Editing an antibody Fv against a possible pirin family protein

The target is a possible pirin family protein from Flavobacteriaceae, perhaps just one domain of it.

Target sequence: MVTSIDEVHDESLKIHQDAVISRIDLDKDNTFSYNLKSENHGVYVMTISGEVIINNSLLNSRDAIGVSETNTFEIHSKEDTSLLFIEVPMLF

Starting Fv, with heavy (H:) and light (L:) chains each numbered sequentially: VH: QVQLQESGPGLVKPSETLSVTCTVSGGYVLSFGYSLGWIRQPPGKGLEWIGSINIFGFTDYNPSLKSRVTISVDTSKNQFSLKLSSVTAADTAVYYCARVDFVGFEKIFTKMYPLIQHWGQGTLVTVSS VL: DIQMTQSPSTLSASVGDSVTITCRASQSRPERQAWYQQKPGKAPKLLIYKASTLYSGVPSRFSGSGSGTEFTLTISSLQPDDFATYYCQQESSGRLTFGQGTKLEIK

All structures and changes in binding here are computed predictions, and none has been confirmed by measurement.

In step 1, H:p.Tyr28Asp and H:p.Phe56Ile together are predicted to enhance affinity greatly. H:Tyr28 in CDR-H1 rests against the target's His16, while the aspartate finds no lasting partner. In CDR-H2, H:Phe56 lies on the target's hydrophobic Ile21, Leu84 and Ile86, and isoleucine keeps Ile21 and Leu84. The pose shifts, and H:Phe105 leaves target residues Gly42, Val43 and Gly66. Shedding aromatic bulk may let the Fv settle better, but the lost contacts don't explain the gain, and neither edit can be credited alone. This variant becomes the reference.

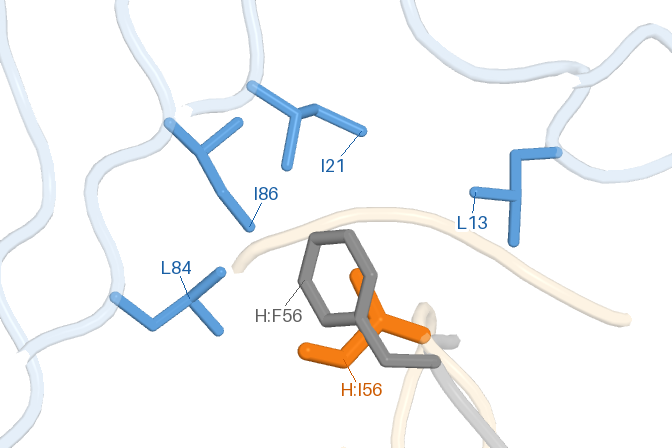
H:p.Phe56Ile beside target Leu13, Ile21, Leu84 and Ile86, with the old side chain gray, the new one orange and the target's residues blue. Dashes in these pictures mark polar contacts in a single prediction; the text goes by what most predictions agree on, which may be fewer bonds.

Step 2 evaluates H:p.Phe109Ile, which hurts predicted binding badly. H:Phe109 in CDR-H3 nestles among the target's Ile54, Asn55, Ile65, Val67 and Phe73. With isoleucine, the Fv can no longer be placed reliably on the target. Both side chains are hydrophobic, so the likely issue is shape: a short, branched group can't fill the space of a broad, flat ring. The reference is unchanged.

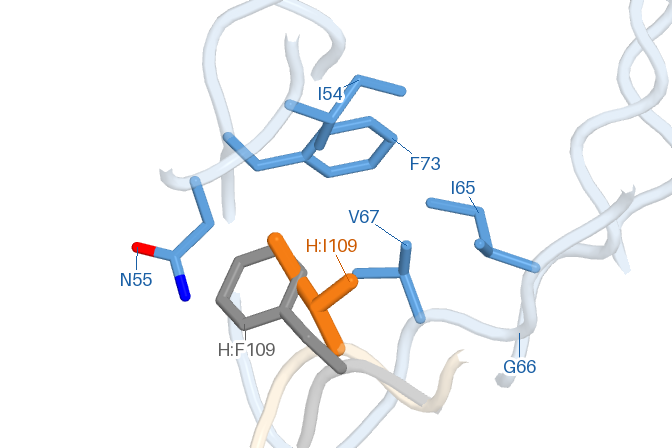
H:p.Phe109Ile among target Ile54, Asn55, Ile65, Gly66, Val67 and Phe73.

For step 3, H:p.Ile108Gln with H:p.Phe109Met, the predicted outcome is a loss of affinity. Glutamine retains the main-chain hydrogen bond from H:108 to the target's Ser68, adds another bond to that serine and touches Glu69. Methionine still reaches the target's Asn55, Val67 and Phe73 but loses Ile54 and Ile65. Elsewhere, H:Phe102 picks up target Tyr44 and Ala64, and H:Phe105 regains Gly42. A flexible methionine plausibly fills the hydrophobic site only in part, though the glutamine may share the blame. Neither edit is kept.

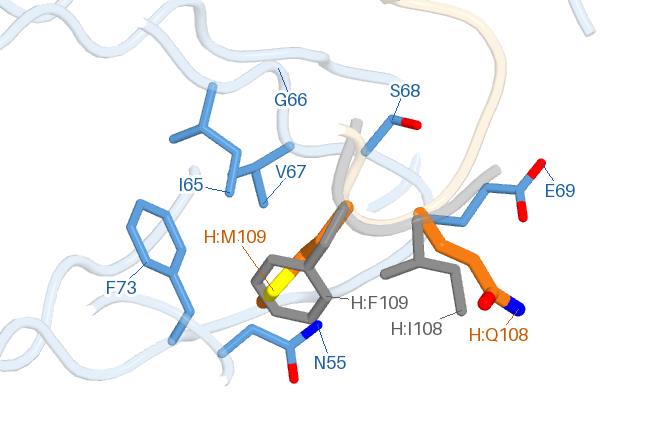
H:p.Phe109Met and H:p.Ile108Gln with target Asn55, Ile65, Val67, Ser68, Glu69 and Phe73.

The step 4 pair, L:p.Ser93Arg and L:p.Gly94Lys, is expected to reduce affinity sharply. In the reference, these small CDR-L3 residues only graze the target, L:Ser93 at Ser61 and Arg62, and L:Gly94 at Arg62. The variant has no dependable binding mode. Long, positive side chains next to the target's Arg62 could cause both crowding and repulsion, and replacing glycine may strain the loop. The reference stands.

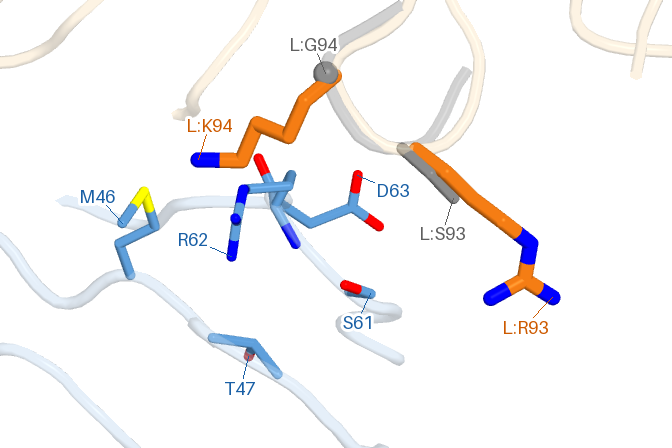
L:p.Gly94Lys and L:p.Ser93Arg, laid onto the reference's pose, near target Met46, Thr47, Ser61, Arg62 and Asp63.

Step 5 tests H:p.Phe102Trp with L:p.Gly94Tyr, which together do severe harm to modelled binding. H:Phe102 in CDR-H3 just brushes the target's Tyr44, and L:Gly94 is at the edge of Arg62. With larger residues at both, the placement of the Fv becomes uncertain. A light contact need not mean there is room to grow. Both replacements of L:Gly94 accompany large losses, which suggests it needs to stay small or flexible, although each has a partner edit. The pair is dropped.

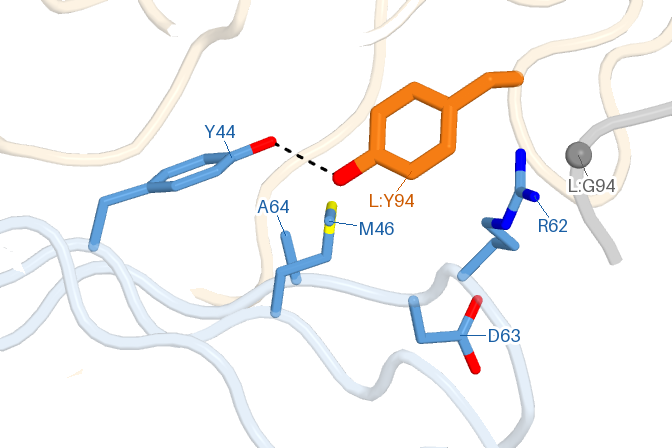
L:p.Gly94Tyr near target Tyr44, Met46, Arg62, Asp63 and Ala64.

In step 6, L:p.Arg29Tyr plus L:p.Ser93Pro gives a large predicted loss of affinity. L:Arg29 in CDR-L1 forms a salt bridge with the target's Asp63, which neutral tyrosine cannot reproduce. Proline removes the serine hydroxyl near target Ser61 and Arg62 and restricts the CDR-L3 backbone. No trustworthy pose emerges, and either change could be responsible. The reference stays as it is.

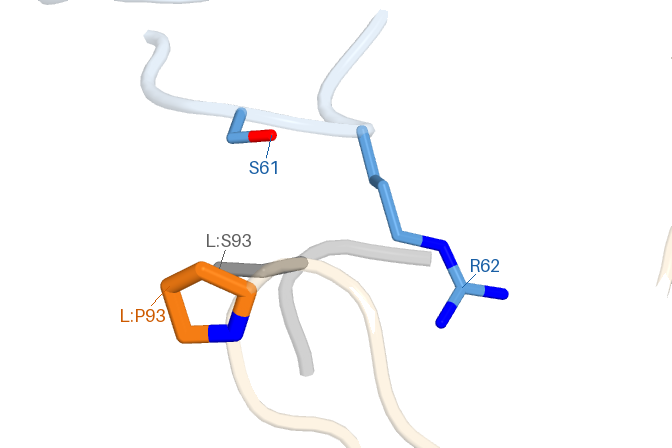
L:p.Ser93Pro next to target Ser61 and Arg62.

The step 7 edits, H:p.Ser31Asn and H:p.Thr110Leu, are predicted to lower affinity considerably. H:Ser31 in CDR-H1 skims the target's Ile15 and His16, whereas the asparagine skims Tyr44 in a shifted pose. Leucine at H:110 in CDR-H3 keeps the main-chain hydrogen bond to target Gly66. H:Phe32 moves from the target's Ile86 to Gly42, Val43 and Tyr44, while H:Ile56 loses Leu84 and H:Phe58 loses Ile48. The heavy chain seems to be pulled off its hydrophobic footing, though this step can't say by which edit. Both are discarded.

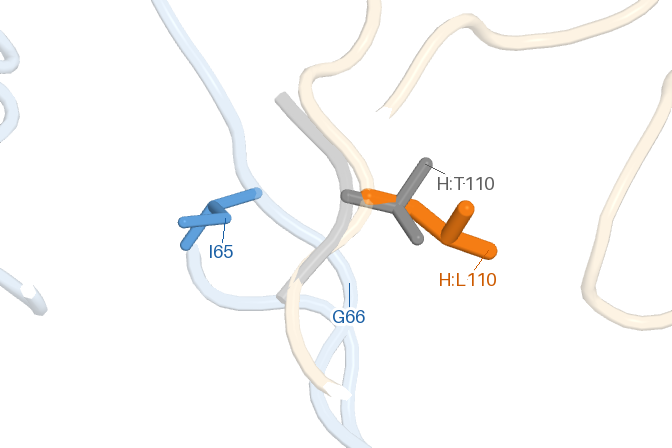
H:p.Thr110Leu beside target Ile65 and Gly66.

Step 8 evaluates H:p.Asp60Gln with L:p.Arg29Ser, which weakens predicted binding drastically. H:Asp60 in CDR-H2 lies against the target's Arg62 and forms a salt bridge with it, and L:Arg29 pairs with the neighbouring Asp63. Both replacements are polar but uncharged, and the model no longer finds a convincing complex. Complementary charges probably help to orient the Fv here, though their separate contributions are unknown. The reference is retained.

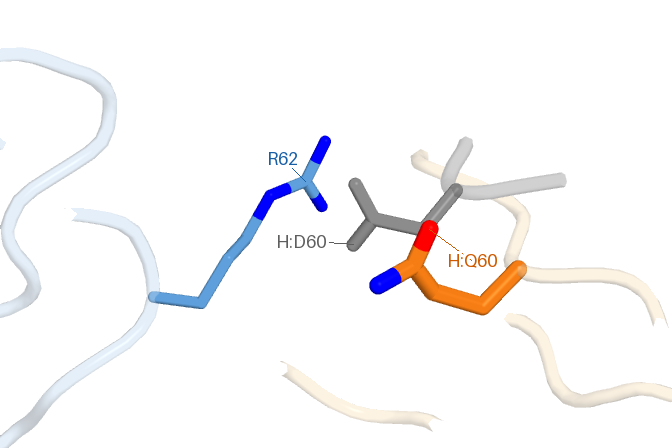
H:p.Asp60Gln facing target Arg62.

For step 9, L:p.Ser92Tyr, the predicted outcome is a gain of affinity. Neither serine nor tyrosine at this CDR-L3 position makes a persistent contact with the target. The new interaction is elsewhere, a hydrogen bond from H:Asp28 to the target's His16. The tyrosine may steady the antibody's own loops, but the contacts don't establish a cause. The edit is carried into the new reference.

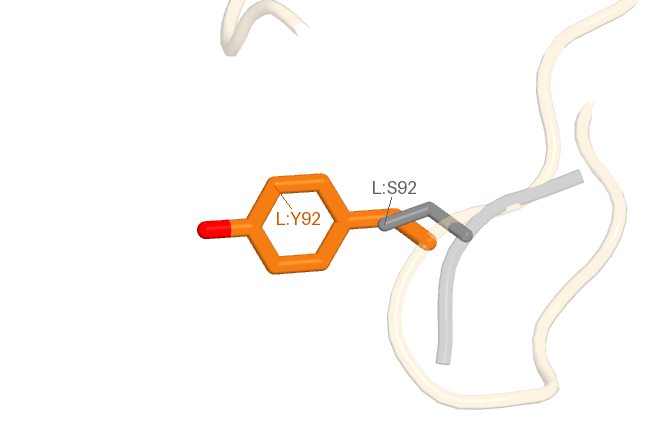
L:p.Ser92Tyr, with no target residue close enough to be drawn.

The step 10 combination, H:p.Leu30Trp and H:p.Ile55Leu, is expected to reduce affinity. In CDR-H1, tryptophan contacts the target's Leu13 just as H:Leu30 does, so the extra bulk brings no new partner. In CDR-H2, H:Ile55 sits on target Leu13 and Ile15, and leucine trades these for Ile86. H:Ile108 gains the target's Thr70, while H:Thr110 loses its snug fit against Gly66. Moving a branch point can redirect a side chain, and losing that grip on the target's loop may be the cost, but the tryptophan could also contribute. Neither is adopted.

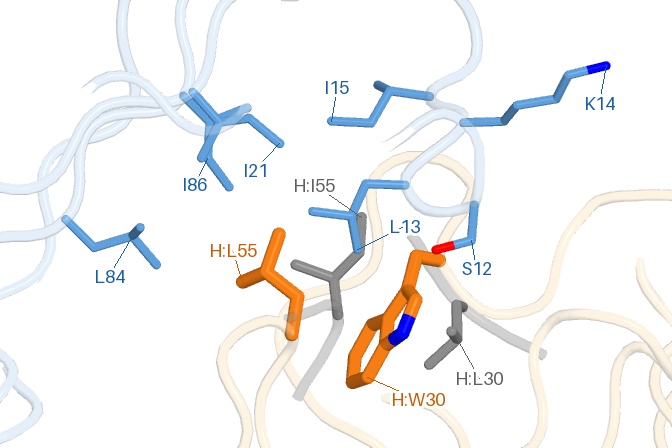
H:p.Ile55Leu and H:p.Leu30Trp with target Leu13, Ile15, Ile21, Leu84 and Ile86.

Step 11 tries H:p.Phe58Leu with H:p.Met112Phe, which helps modelled binding. In CDR-H2, H:Phe58 touches the target's Ile48, and leucine leans on Arg62 instead. In CDR-H3, H:Met112 covers target Tyr44 and Ala64 and makes a main-chain hydrogen bond to Ala64. Phenylalanine preserves all of this and extends over Ile65 and Gly66. A flat ring should suit a strand surface where alanine and glycine leave room, although the leucine may account for some or all of the gain. The bond from H:Asp28 to target His16 disappears, so it seems dispensable. Both edits join the reference.

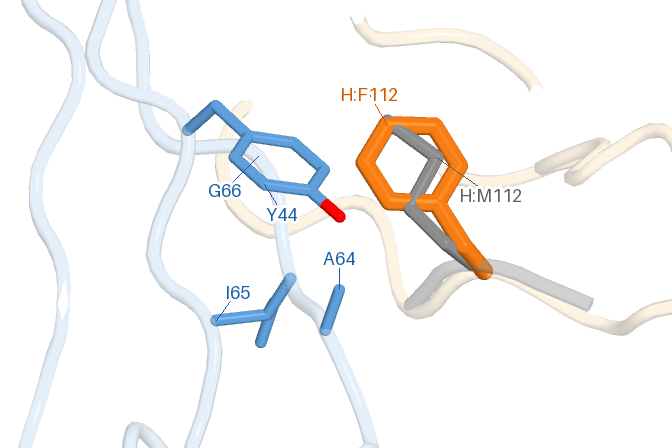
H:p.Met112Phe over target Tyr44, Ala64, Ile65 and Gly66.

In step 12, H:p.Ile108Gly brings a predicted loss of affinity. Glycine keeps the main-chain bond to the target's Ser68 and adds a further one. H:Lys107 also gains a salt bridge to target Glu69, and H:Phe105 reaches Met90. These additions don't explain a loss. One possibility is that beta-branched isoleucine holds CDR-H3 in an extended shape better than glycine does, or than the glutamine of step 3. The reference keeps its isoleucine.

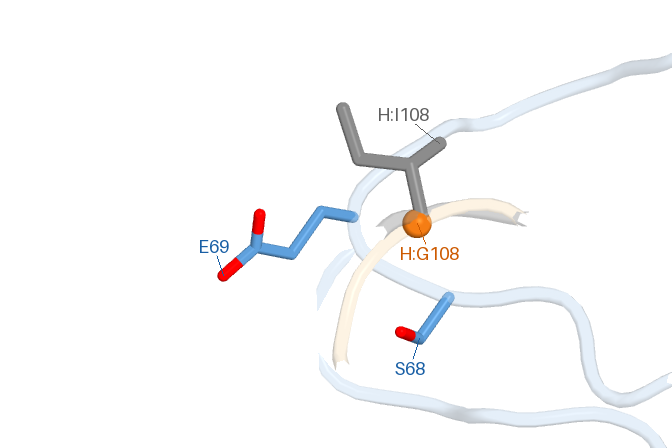
H:p.Ile108Gly beside target Ser68 and Glu69.

The step 13 edits, H:p.Phe109Ile and H:p.Lys111Ser, are predicted to cut affinity steeply. The first again takes the ring away from the target's Ile54, Asn55, Ile65, Val67 and Phe73. The second removes a lysine that hydrogen-bonds to the backbone of the target's Leu58, probably beyond a serine's reach. The resulting pose is unreliable. Since H:p.Phe109Ile does this alone in step 2, the result says little about the lysine. The reference holds.

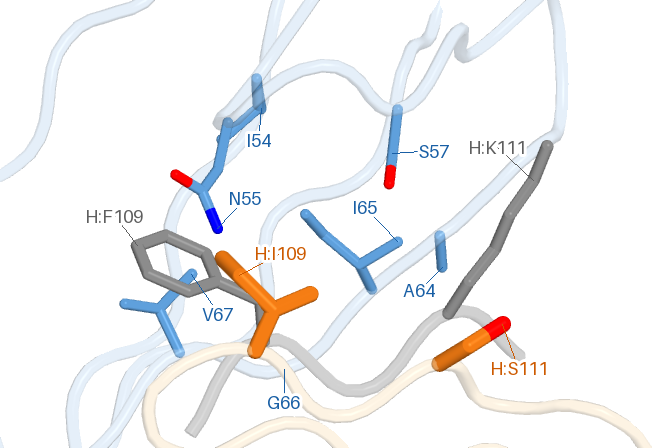
H:p.Phe109Ile and H:p.Lys111Ser near target Ile54, Asn55, Ser57, Ala64, Ile65 and Val67.

Step 14 evaluates H:p.Thr110Leu by itself, which hurts predicted binding greatly. H:Thr110 both fits against the target's Gly66 and bonds to it through the main chain. Leucine retains the bond but loses the close fit. Threonine is compact and favors strand geometry, so it likely suits this tight pairing better than the longer leucine. This edit could therefore be enough to explain step 7. It is not kept.

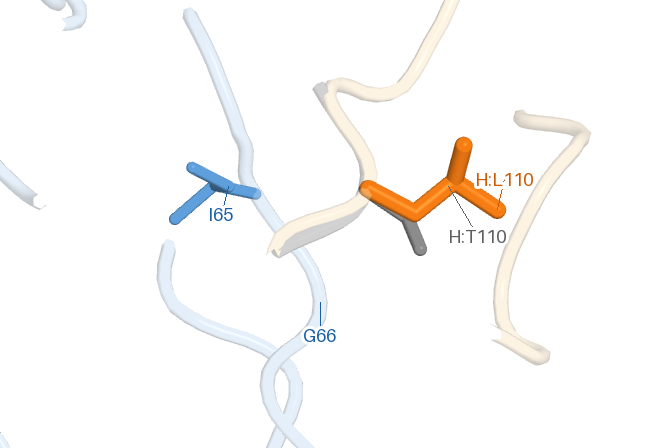
H:p.Thr110Leu against target Ile65 and Gly66.

For step 15, H:p.Ile108Gly with H:p.Thr110Leu, the predicted outcome is a large loss of affinity. Glycine again keeps and supplements the bonding to the target's Ser68, leucine again bonds to Gly66 without nestling against it, and H:Lys107 touches target Glu69. Each edit is unfavorable alone, and any flexibility from glycine evidently fails to make up for the leucine. The reference is unchanged.

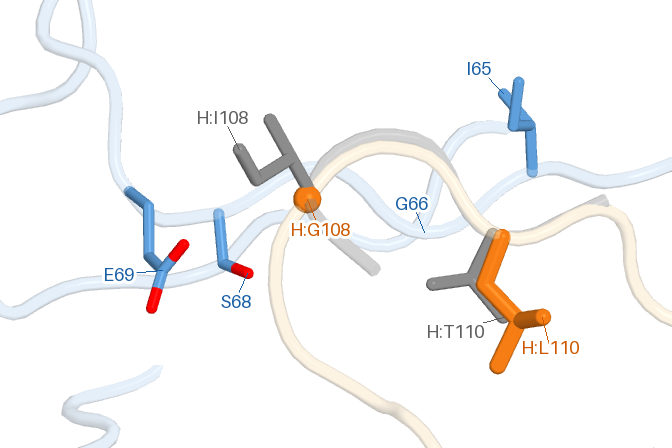
H:p.Ile108Gly and H:p.Thr110Leu along target Ile65, Gly66, Ser68 and Glu69.

The best design overall is the reference from step 11, carrying H:p.Tyr28Asp, H:p.Phe56Ile, H:p.Phe58Leu, H:p.Met112Phe and L:p.Ser92Tyr. It is predicted to bind far better than the starting Fv, and its interface is modelled with confidence.

Final sequence: VH: QVQLQESGPGLVKPSETLSVTCTVSGGDVLSFGYSLGWIRQPPGKGLEWIGSINIIGLTDYNPSLKSRVTISVDTSKNQFSLKLSSVTAADTAVYYCARVDFVGFEKIFTKFYPLIQHWGQGTLVTVSS VL: DIQMTQSPSTLSASVGDSVTITCRASQSRPERQAWYQQKPGKAPKLLIYKASTLYSGVPSRFSGSGSGTEFTLTISSLQPDDFATYYCQQEYSGRLTFGQGTKLEIK

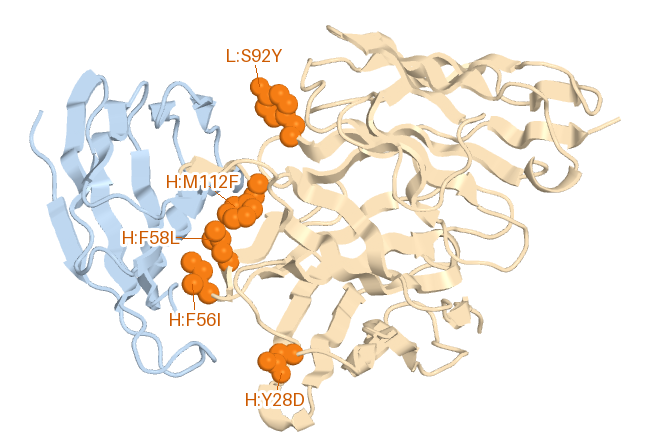
The whole final complex, with the target pale blue, the binder pale orange and side chains that differ from the start as orange spheres.

For this target, the predictions favor a CDR-H3 that runs alongside target residues Ala64 to Ser68, with main-chain bonds from H:112 to Ala64, H:110 to Gly66 and H:108 to Ser68. Those bonds persist in weaker-scoring variants, so side chains matter too. The clearest preferences are phenylalanine at H:109 for the site around target Ile54, Ile65, Val67 and Phe73, compact threonine at H:110, and isoleucine at H:108. Phenylalanine at H:112 and lysine at H:111 also belong to the best design, but neither is tested alone.

Around that core, the predictions favor hydrophobic cover of the target's Leu13, Ile15, Leu84, Ile86 and Val88 by H:Phe32, H:Ile55 and H:Ile56. They also favor matched charges, with H:Asp60 facing target Arg62, and L:Arg29 and L:Arg32 facing Asp63. Tyrosine at L:92 helps without a steady target contact. The changes to avoid are replacing the H:109 ring with an aliphatic chain, leucine at H:110 and glycine at H:108, and, on the evidence of paired edits only, neutralizing those salt bridges or putting bulky or positive side chains at L:93 and L:94.